Engineer: The target is the inhibitor of sigma-G, Gin, from Bacillales: MTSIIDRMISINNYKNKVKWCVICDQGWVEILKEAKSNKLILCCSECESTWEHPNYVHNAEKASSTDELLVEPDDDEIKHWEKYIIER

The starting nanobody, numbered sequentially like the target, is: EVQLVESGGGLVQPGGSLRLSCAASGFTDDRDAIAWFRQAPGKEREGVSGIWPKDDIKYYADSVKGRFTISSDNAKNTVYLQMNSLRPEDTAVYYCARGNRRILRFYDESYYDYWGKGTLVTVSS

Modelled complex:
Amino acid sequence: MTSIIDRMISINNYKNKVKWCVICDQGWVEILKEAKSNKLILCCSECESTWEHPNYVHNAEKASSTDELLVEPDDDEIKHWEKYIIER
Amino acid sequence: EVQLVESGGGLVQPGGSLRLSCAASGFTDDRDAIAWFRQAPGKEREGVSGIWPKDDIKYYADSVKGRFTISSDNAKNTVYLQMNSLRPEDTAVYYCARGNRRILRFYDESYYDYWGKGTLVTVSS
């Protein structure tokens, strides 16, 4: 059985983190992908603000939103953006 | 407030079939993700299958691919899990879960806000 502590750690376990969100100040902007198109996108896991490229995630004016379902990409899919990831 | 009620569990022999239903009541959004999780005695609860009805995007755990089929009937606000070729290791309490996040970590329970109470499936000879 997963403990409450393990669940809390899982909830806060952001992958492929790029920047602390400048919109909500509550979570990490991560590299994700649109499930339908497989297009990579930057998205804050807390407020769901999005950016088209890691270079723009510091800029609140370039933030947008999406109606698409976002899923975790594979390591191979994000290889060209690995240099933007702050932690593993 | 959304309430989820699972049904269709029971006792079945190996190789048999069951169909689970997850009926939702209250306000729902067609952009919600719905998933089935299961928990066997002494084990962690694990993701089994999920669906995002808006675009008919479906997921299956490797252990159930080819045997389980998820579907939705949006008019009835109900999601189904057809379980075929059941094995003793499929014995578990099956939970329906629903969440409205754009980001889906299908295996991660924390992304689902509403949970049913579960329905017991027992596969035994």

Analyst: All structures and binding changes here are computed by a model, not measured.

Engineer: How does phenylalanine in place of the binder's Tyr111 look for binding?

Analyst: Poor; predicted binding deteriorates. Either ring at this CDR3 position only grazes the target's Ser45. The edit removes a hydroxyl, and binder Arg102 and Arg105 pick up polar contacts, so the contacts don't explain the decline. The starting design stays.

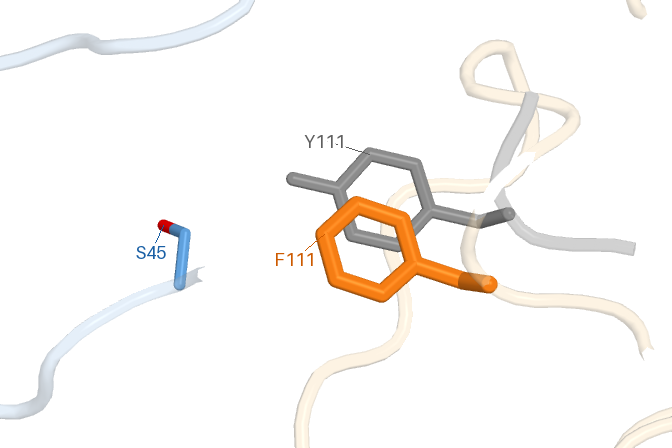
Phenylalanine in place of Tyr111 near target Ser45, with the old side chain gray, the new one orange and target residues blue. Dashes in these pictures mark polar contacts in a single prediction; only those that persist from model to model count as bonds in the text.

Engineer: Is affinity lost or gained with isoleucine in place of Ala33, methionine in place of Ile34 and phenylalanine in place of Leu104?

Analyst: Gained, by a large predicted margin. In CDR3, Phe104 keeps leucine's packing on the target's Leu69 and its backbone hydrogen bond with Leu70, while also reaching Val71. In CDR1, Ile33 now brushes Leu69, and Met34 makes no steady contact. Fuller coverage of this hydrophobic stretch may help, though no edit alone can take the credit. All three carry forward as the best design so far.

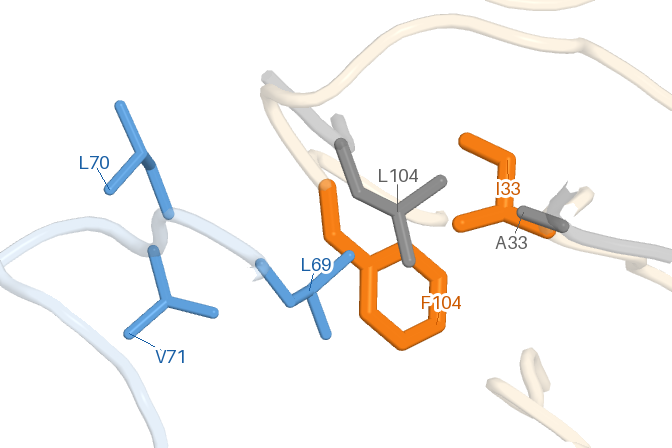
Phenylalanine in place of Leu104 and isoleucine in place of Ala33, with target Leu69, Leu70 and Val71.

Engineer: Does glycine in place of Tyr107 make this binder stickier?

Analyst: No, it is predicted to be about equally sticky. This CDR3 tyrosine lies against the target's Glu72 and hydrogen bonds to it. Glycine does neither, and binder Tyr59 also leaves target Val71. The contacts don't show why these losses cost so little. Tyr107 stays.

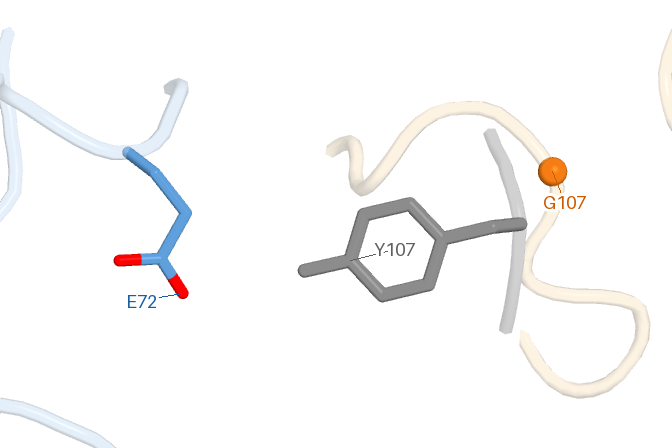
Glycine in place of Tyr107, beside target Glu72.

Engineer: How does valine in place of Phe104 look?

Analyst: Very poor; modelled binding falls sharply. Valine keeps the contact with target Leu69 and the backbone bond with Leu70, but misses Val71. Binder Arg105 also stops packing on target Glu72, and Tyr107 loses its hydrogen bond there. A short, branched side chain may support this loop less well, so Phe104 stays.

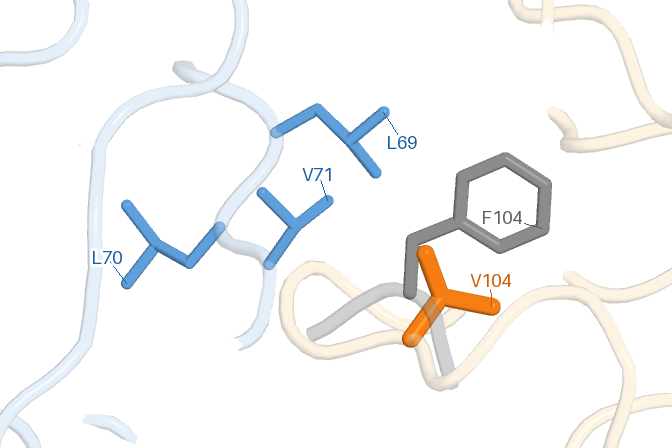
Valine in place of Phe104, with target Leu69, Leu70 and Val71.

Engineer: What happens to affinity with serine in place of Arg105, glutamate in place of Asp108 and glycine in place of Ser110?

Analyst: Predicted affinity drops steeply, and the binder has no reliable placement. Among these CDR3 residues, Arg105 forms salt bridges with the target's Glu30 and Glu72, Asp108 skims Ser10, and Ser110 rests on Ile11. Losing the positive charge is a likely cause, although the edits are confounded. None is kept.

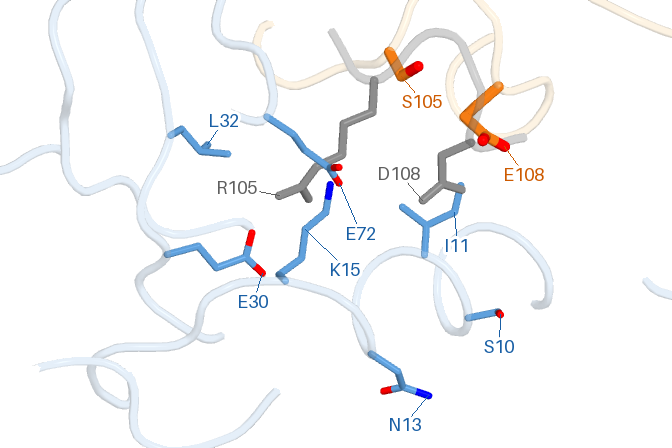
Serine in place of Arg105 and glutamate in place of Asp108, with target residues including Ser10, Glu30 and Glu72.

Engineer: Is the binder stickier with only asparagine in place of Arg105?

Analyst: No, far less sticky in the prediction, again without a dependable pose. Asparagine can hydrogen bond, but it is short and neutral. This single edit suggests that the target's Glu30 and Glu72 call for arginine's reach and charge. Arg105 stays.

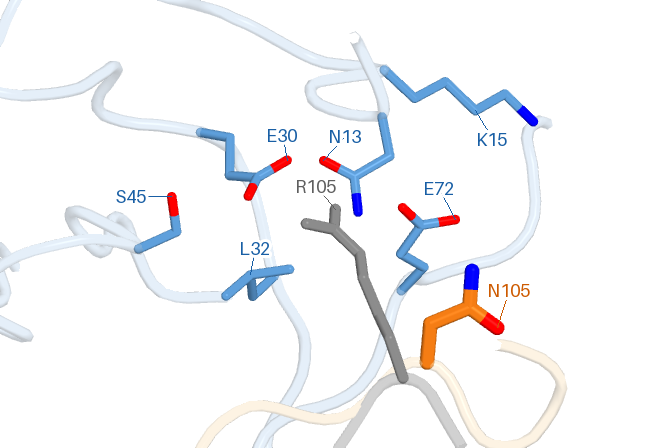
Asparagine in place of Arg105, with target Glu30, Glu72 and their neighbors.

Engineer: How does leucine in place of Ile103 look for binding?

Analyst: Very poor; computed binding deteriorates greatly. This CDR3 isoleucine nestles against the target's Leu32, Cys43 and Ser45, and leucine retains only Leu32. Neighboring Phe104 also loses target Val71. The two isomers branch at different carbons, so shape seems to matter beyond hydrophobicity. Ile103 stays.

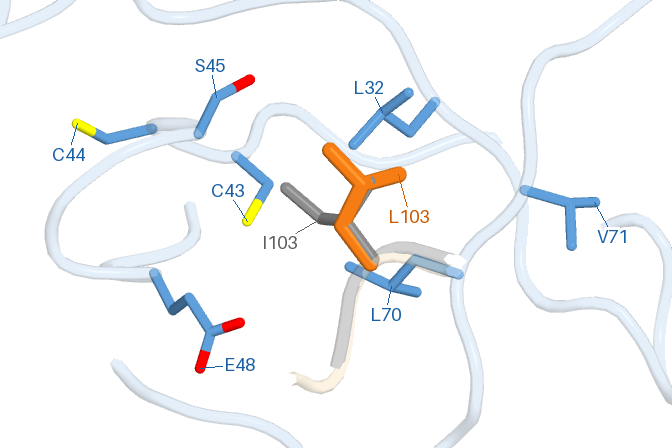
Leucine in place of Ile103, with target residues including Leu32, Cys43 and Ser45.

Engineer: Does serine in place of Gly99 lose or gain affinity?

Analyst: It gains predicted affinity. Neither residue, at the base of CDR3, touches the target steadily, but binder Ile33 now settles against target Leu69. Serine allows fewer backbone conformations than glycine and may steady the loop, an indirect effect that is only an inference. Ser99 joins the best design so far.

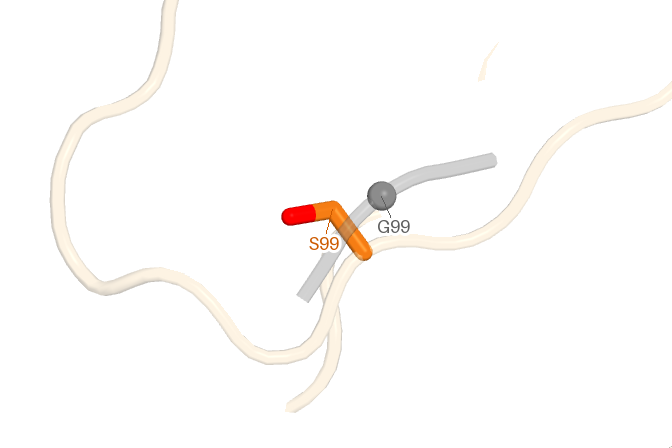
Serine in place of Gly99, with no target residue close enough to be drawn.

Engineer: Do threonine in place of Asp55, leucine in place of Arg105 and lysine in place of Asp108 make it stickier?

Analyst: No, it is expected to be much less sticky, and its position becomes uncertain. Asp55 in CDR2 pairs with the target's Lys36, while Arg105 pairs with Glu30 and Glu72 and bonds to the Asn13 backbone. Neutral replacements cannot form those salt bridges, and any benefit from lysine at the peripheral position 108 fails to compensate. None carries forward.

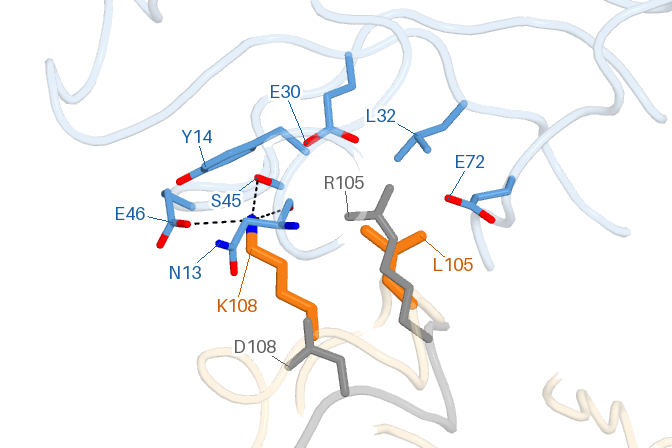
Leucine in place of Arg105 and lysine in place of Asp108, with target residues including Asn13, Glu30 and Glu72.

Engineer: How do tyrosine in place of Asp32, lysine in place of Arg102 and leucine in place of Phe104 look?

Analyst: Poor; predicted binding weakens. Position 32 in CDR1 has no steady contact either way, and Leu104 holds target Leu69 and Leu70 as phenylalanine does here. Lys102 keeps the backbone bonds with target Glu48 and Leu70 but leaves Asp67, bonding to the Thr66 backbone instead. Binder Ile103 loses target Cys43 and its hydrogen bond to Glu48. The loop may sit less snugly, and the edits are set aside.

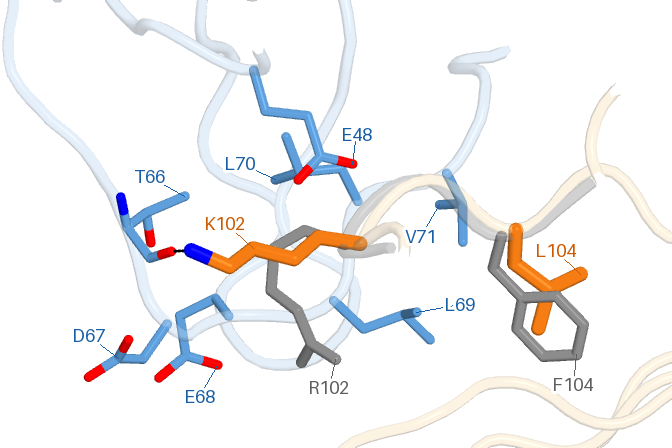
Lysine in place of Arg102 and leucine in place of Phe104, with target Glu48 and Thr66 through Val71.

Engineer: Is affinity lost or gained with phenylalanine in place of Tyr59?

Analyst: Lost, according to the model. Both rings at this CDR2 position lie on the target's Val71. With the hydroxyl gone, binder Trp52 meets target Glu68, and binder Asp55 comes near that same negative charge. Repulsion might contribute, but the contacts leave the cause unsettled. Tyr59 stays.

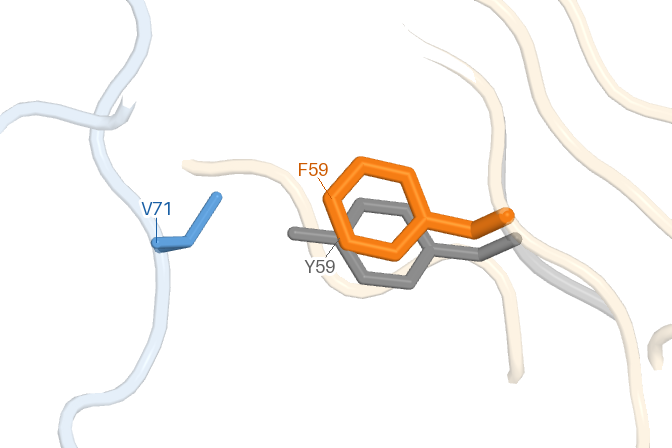
Phenylalanine in place of Tyr59, beside target Val71.

Engineer: Is it stickier with lysine in place of Arg31, leucine in place of Ile103 and asparagine in place of Tyr107?

Analyst: No, modelled binding is far weaker, and the binder shifts. Lys31 in CDR1 gives up a faint touch on target Asp67, Leu103 loses Cys43 and its packing on Glu48, and Asn107 loses Glu72. Leucine's earlier result makes it a suspect, though the others may contribute. None is kept.

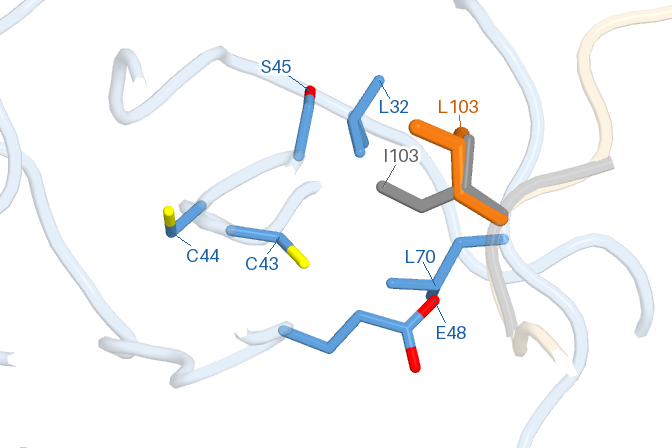
Leucine in place of Ile103, with target residues including Leu32, Cys43 and Glu48.

Engineer: How do phenylalanine in place of Tyr59, phenylalanine in place of Tyr107 and threonine in place of Ser110 look?

Analyst: Very poor; predicted binding falls a long way. Phe59 adds target Leu69 to its Val71 contact, and Thr110 packs on Ile11 where serine only skims Met8 and Asn13. Phe107, however, loses hold of Glu72. The added nonpolar contacts do not rescue the combination, and the best design so far stands.

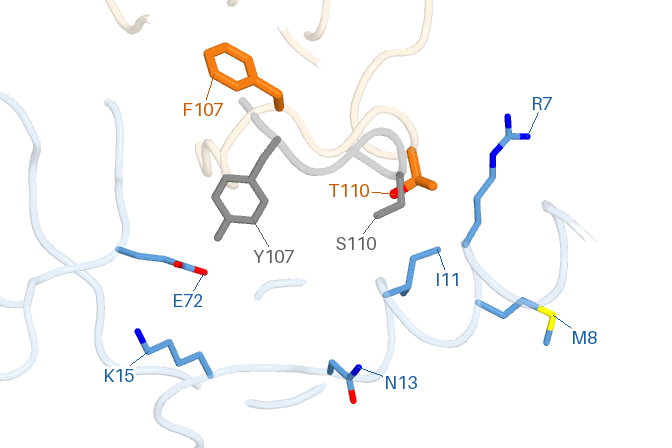
Threonine in place of Ser110 and phenylalanine in place of Tyr107, with target residues including Ile11 and Glu72.

Engineer: What happens to affinity with phenylalanine in place of Tyr59, tyrosine in place of Arg105 and phenylalanine in place of Tyr111?

Analyst: The model predicts a large loss. Tyr105 hydrogen bonds to the target's Glu30 and lies against Glu72, but the salt bridges and the bond to Asn13 disappear. Phe59 again adds Leu69, and Phe111 reaches Ile11. A neutral donor is probably a weak substitute for arginine, although both phenylalanine edits also lower predicted binding singly. All are dropped.

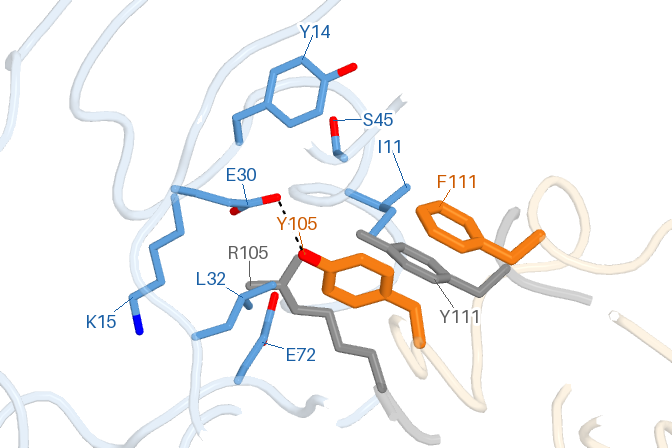
Tyrosine in place of Arg105 and phenylalanine in place of Tyr111, with target residues including Ile11, Glu30 and Glu72.

Engineer: Do histidine in place of Arg101, serine in place of Arg105 and aspartate in place of Glu109 make it stickier?

Analyst: No, it is predicted to be far less sticky, with no trustworthy pose. Arg101 in CDR3 bonds to the target's Ser45 backbone and leans on Glu48, while Glu109 has no steady partner. Removing both arginines plausibly weakens attraction to this acidic surface, but the effect of His101 cannot be separated from the loss of Arg105. None is kept.

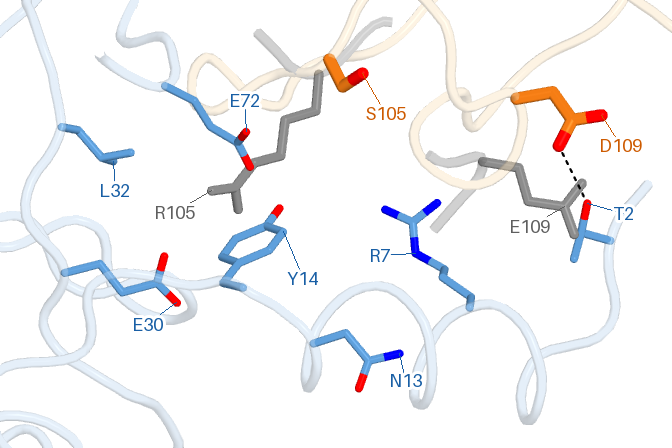
Serine in place of Arg105 and aspartate in place of Glu109, with target residues including Asn13, Glu30 and Glu72.

Engineer: How do valine in place of Phe104, tyrosine in place of Glu109 and histidine in place of Tyr111 look?

Analyst: Very poor; computed binding declines sharply and the pose moves. Val104 retains target Leu69 and Leu70, Tyr109 finds no steady partner, and His111 loses light contacts with Asn13 and Ser45. The result fits valine's earlier showing, though these local changes explain little. The edits are discarded.

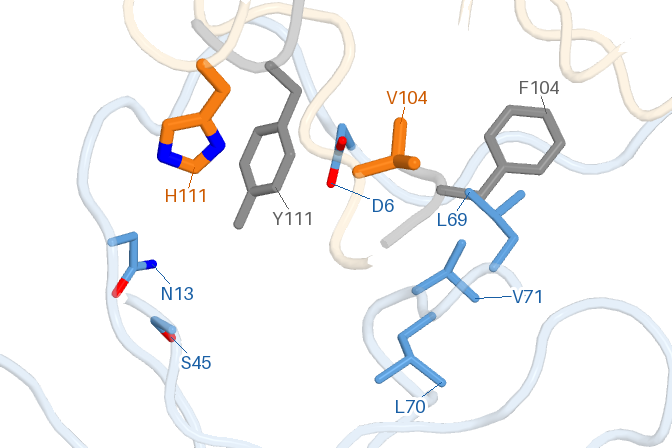
Valine in place of Phe104 and histidine in place of Tyr111, with target residues including Asn13, Ser45 and Leu69.

Engineer: Is affinity lost or gained with isoleucine in place of Trp52, tyrosine in place of Ile103 and methionine in place of Ser110?

Analyst: Lost, heavily, in a prediction that cannot place the binder with confidence. Trp52 in CDR2 covers target Leu69, Ile103 fits among Leu32, Cys43, Ser45, Glu48 and Leu70, and Ser110 is peripheral. Tyrosine may be too bulky for a site where even leucine fits poorly, but any of the edits could contribute. None stays.

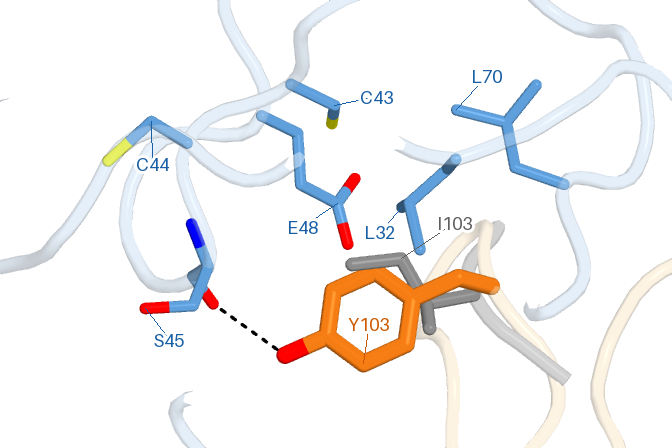
Tyrosine in place of Ile103, with target residues including Leu32, Cys43 and Leu70.

Engineer: Does phenylalanine in place of Tyr107, by itself, make the binder stickier?

Analyst: No, much less sticky in the model. The hydrogen bond and packing with target Glu72 both vanish, and binder Asp55 again approaches target Glu68. Glycine is tolerated here before Ser99 is added, so the missing bond may not be the whole explanation. A nonpolar ring beside the glutamate could be worse than no side chain. Tyr107 stays.

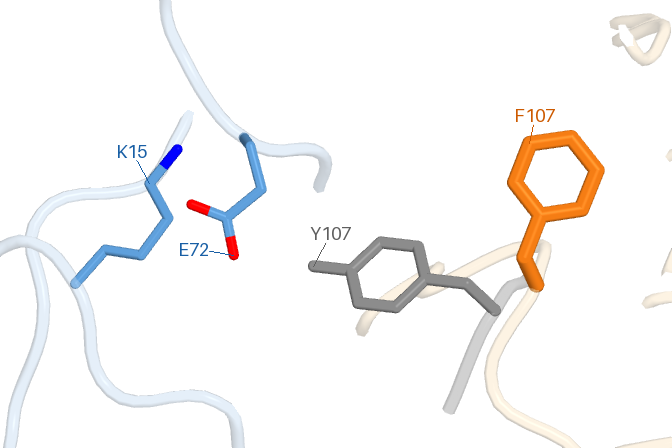
Phenylalanine in place of Tyr107, with target Lys15 and Glu72.

Engineer: Which design is best overall?

Analyst: The candidate carrying Ile33, Met34, Ser99 and Phe104, whose interface is confidently modelled and whose predicted binding is far better than at the start: EVQLVESGGGLVQPGGSLRLSCAASGFTDDRDIMAWFRQAPGKEREGVSGIWPKDDIKYYADSVKGRFTISSDNAKNTVYLQMNSLRPEDTAVYYCARSNRRIFRFYDESYYDYWGKGTLVTVSS

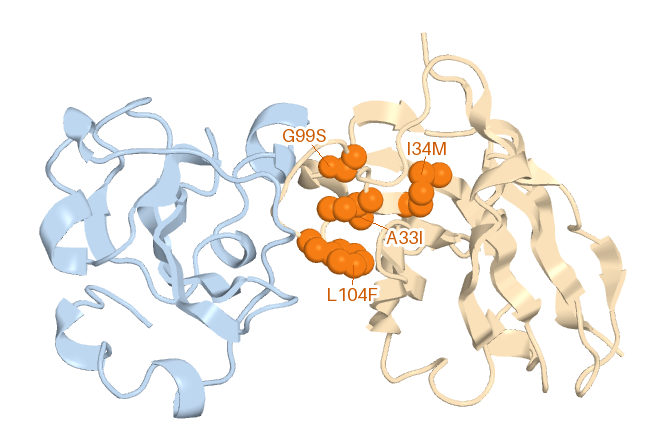
The final complex, with the target pale blue, the binder pale orange and side chains that differ from the start as orange spheres.

Engineer: What does this target want from a binder?

Analyst: The predictions favor a CDR3 whose backbone bonds to the target's Glu48 and Leu70, with isoleucine at 103 fitted against Leu32 and Cys43, and arginine at 105 bridging Glu30 and Glu72. They also favor covering target Leu69 and Val71 with hydrophobic and aromatic side chains, here Ile33, Trp52, Ile57, Tyr59 and Phe104, with serine at 99 perhaps steadying the loop. Binder Arg101, Arg102 and Asp55, which pairs with target Lys36, supply further polar contacts, though none is tested alone.

The changes to avoid, going by the predictions, are a neutral residue at 105, leucine at 103, valine at 104, and phenylalanine in place of Tyr59, Tyr107 or Tyr111.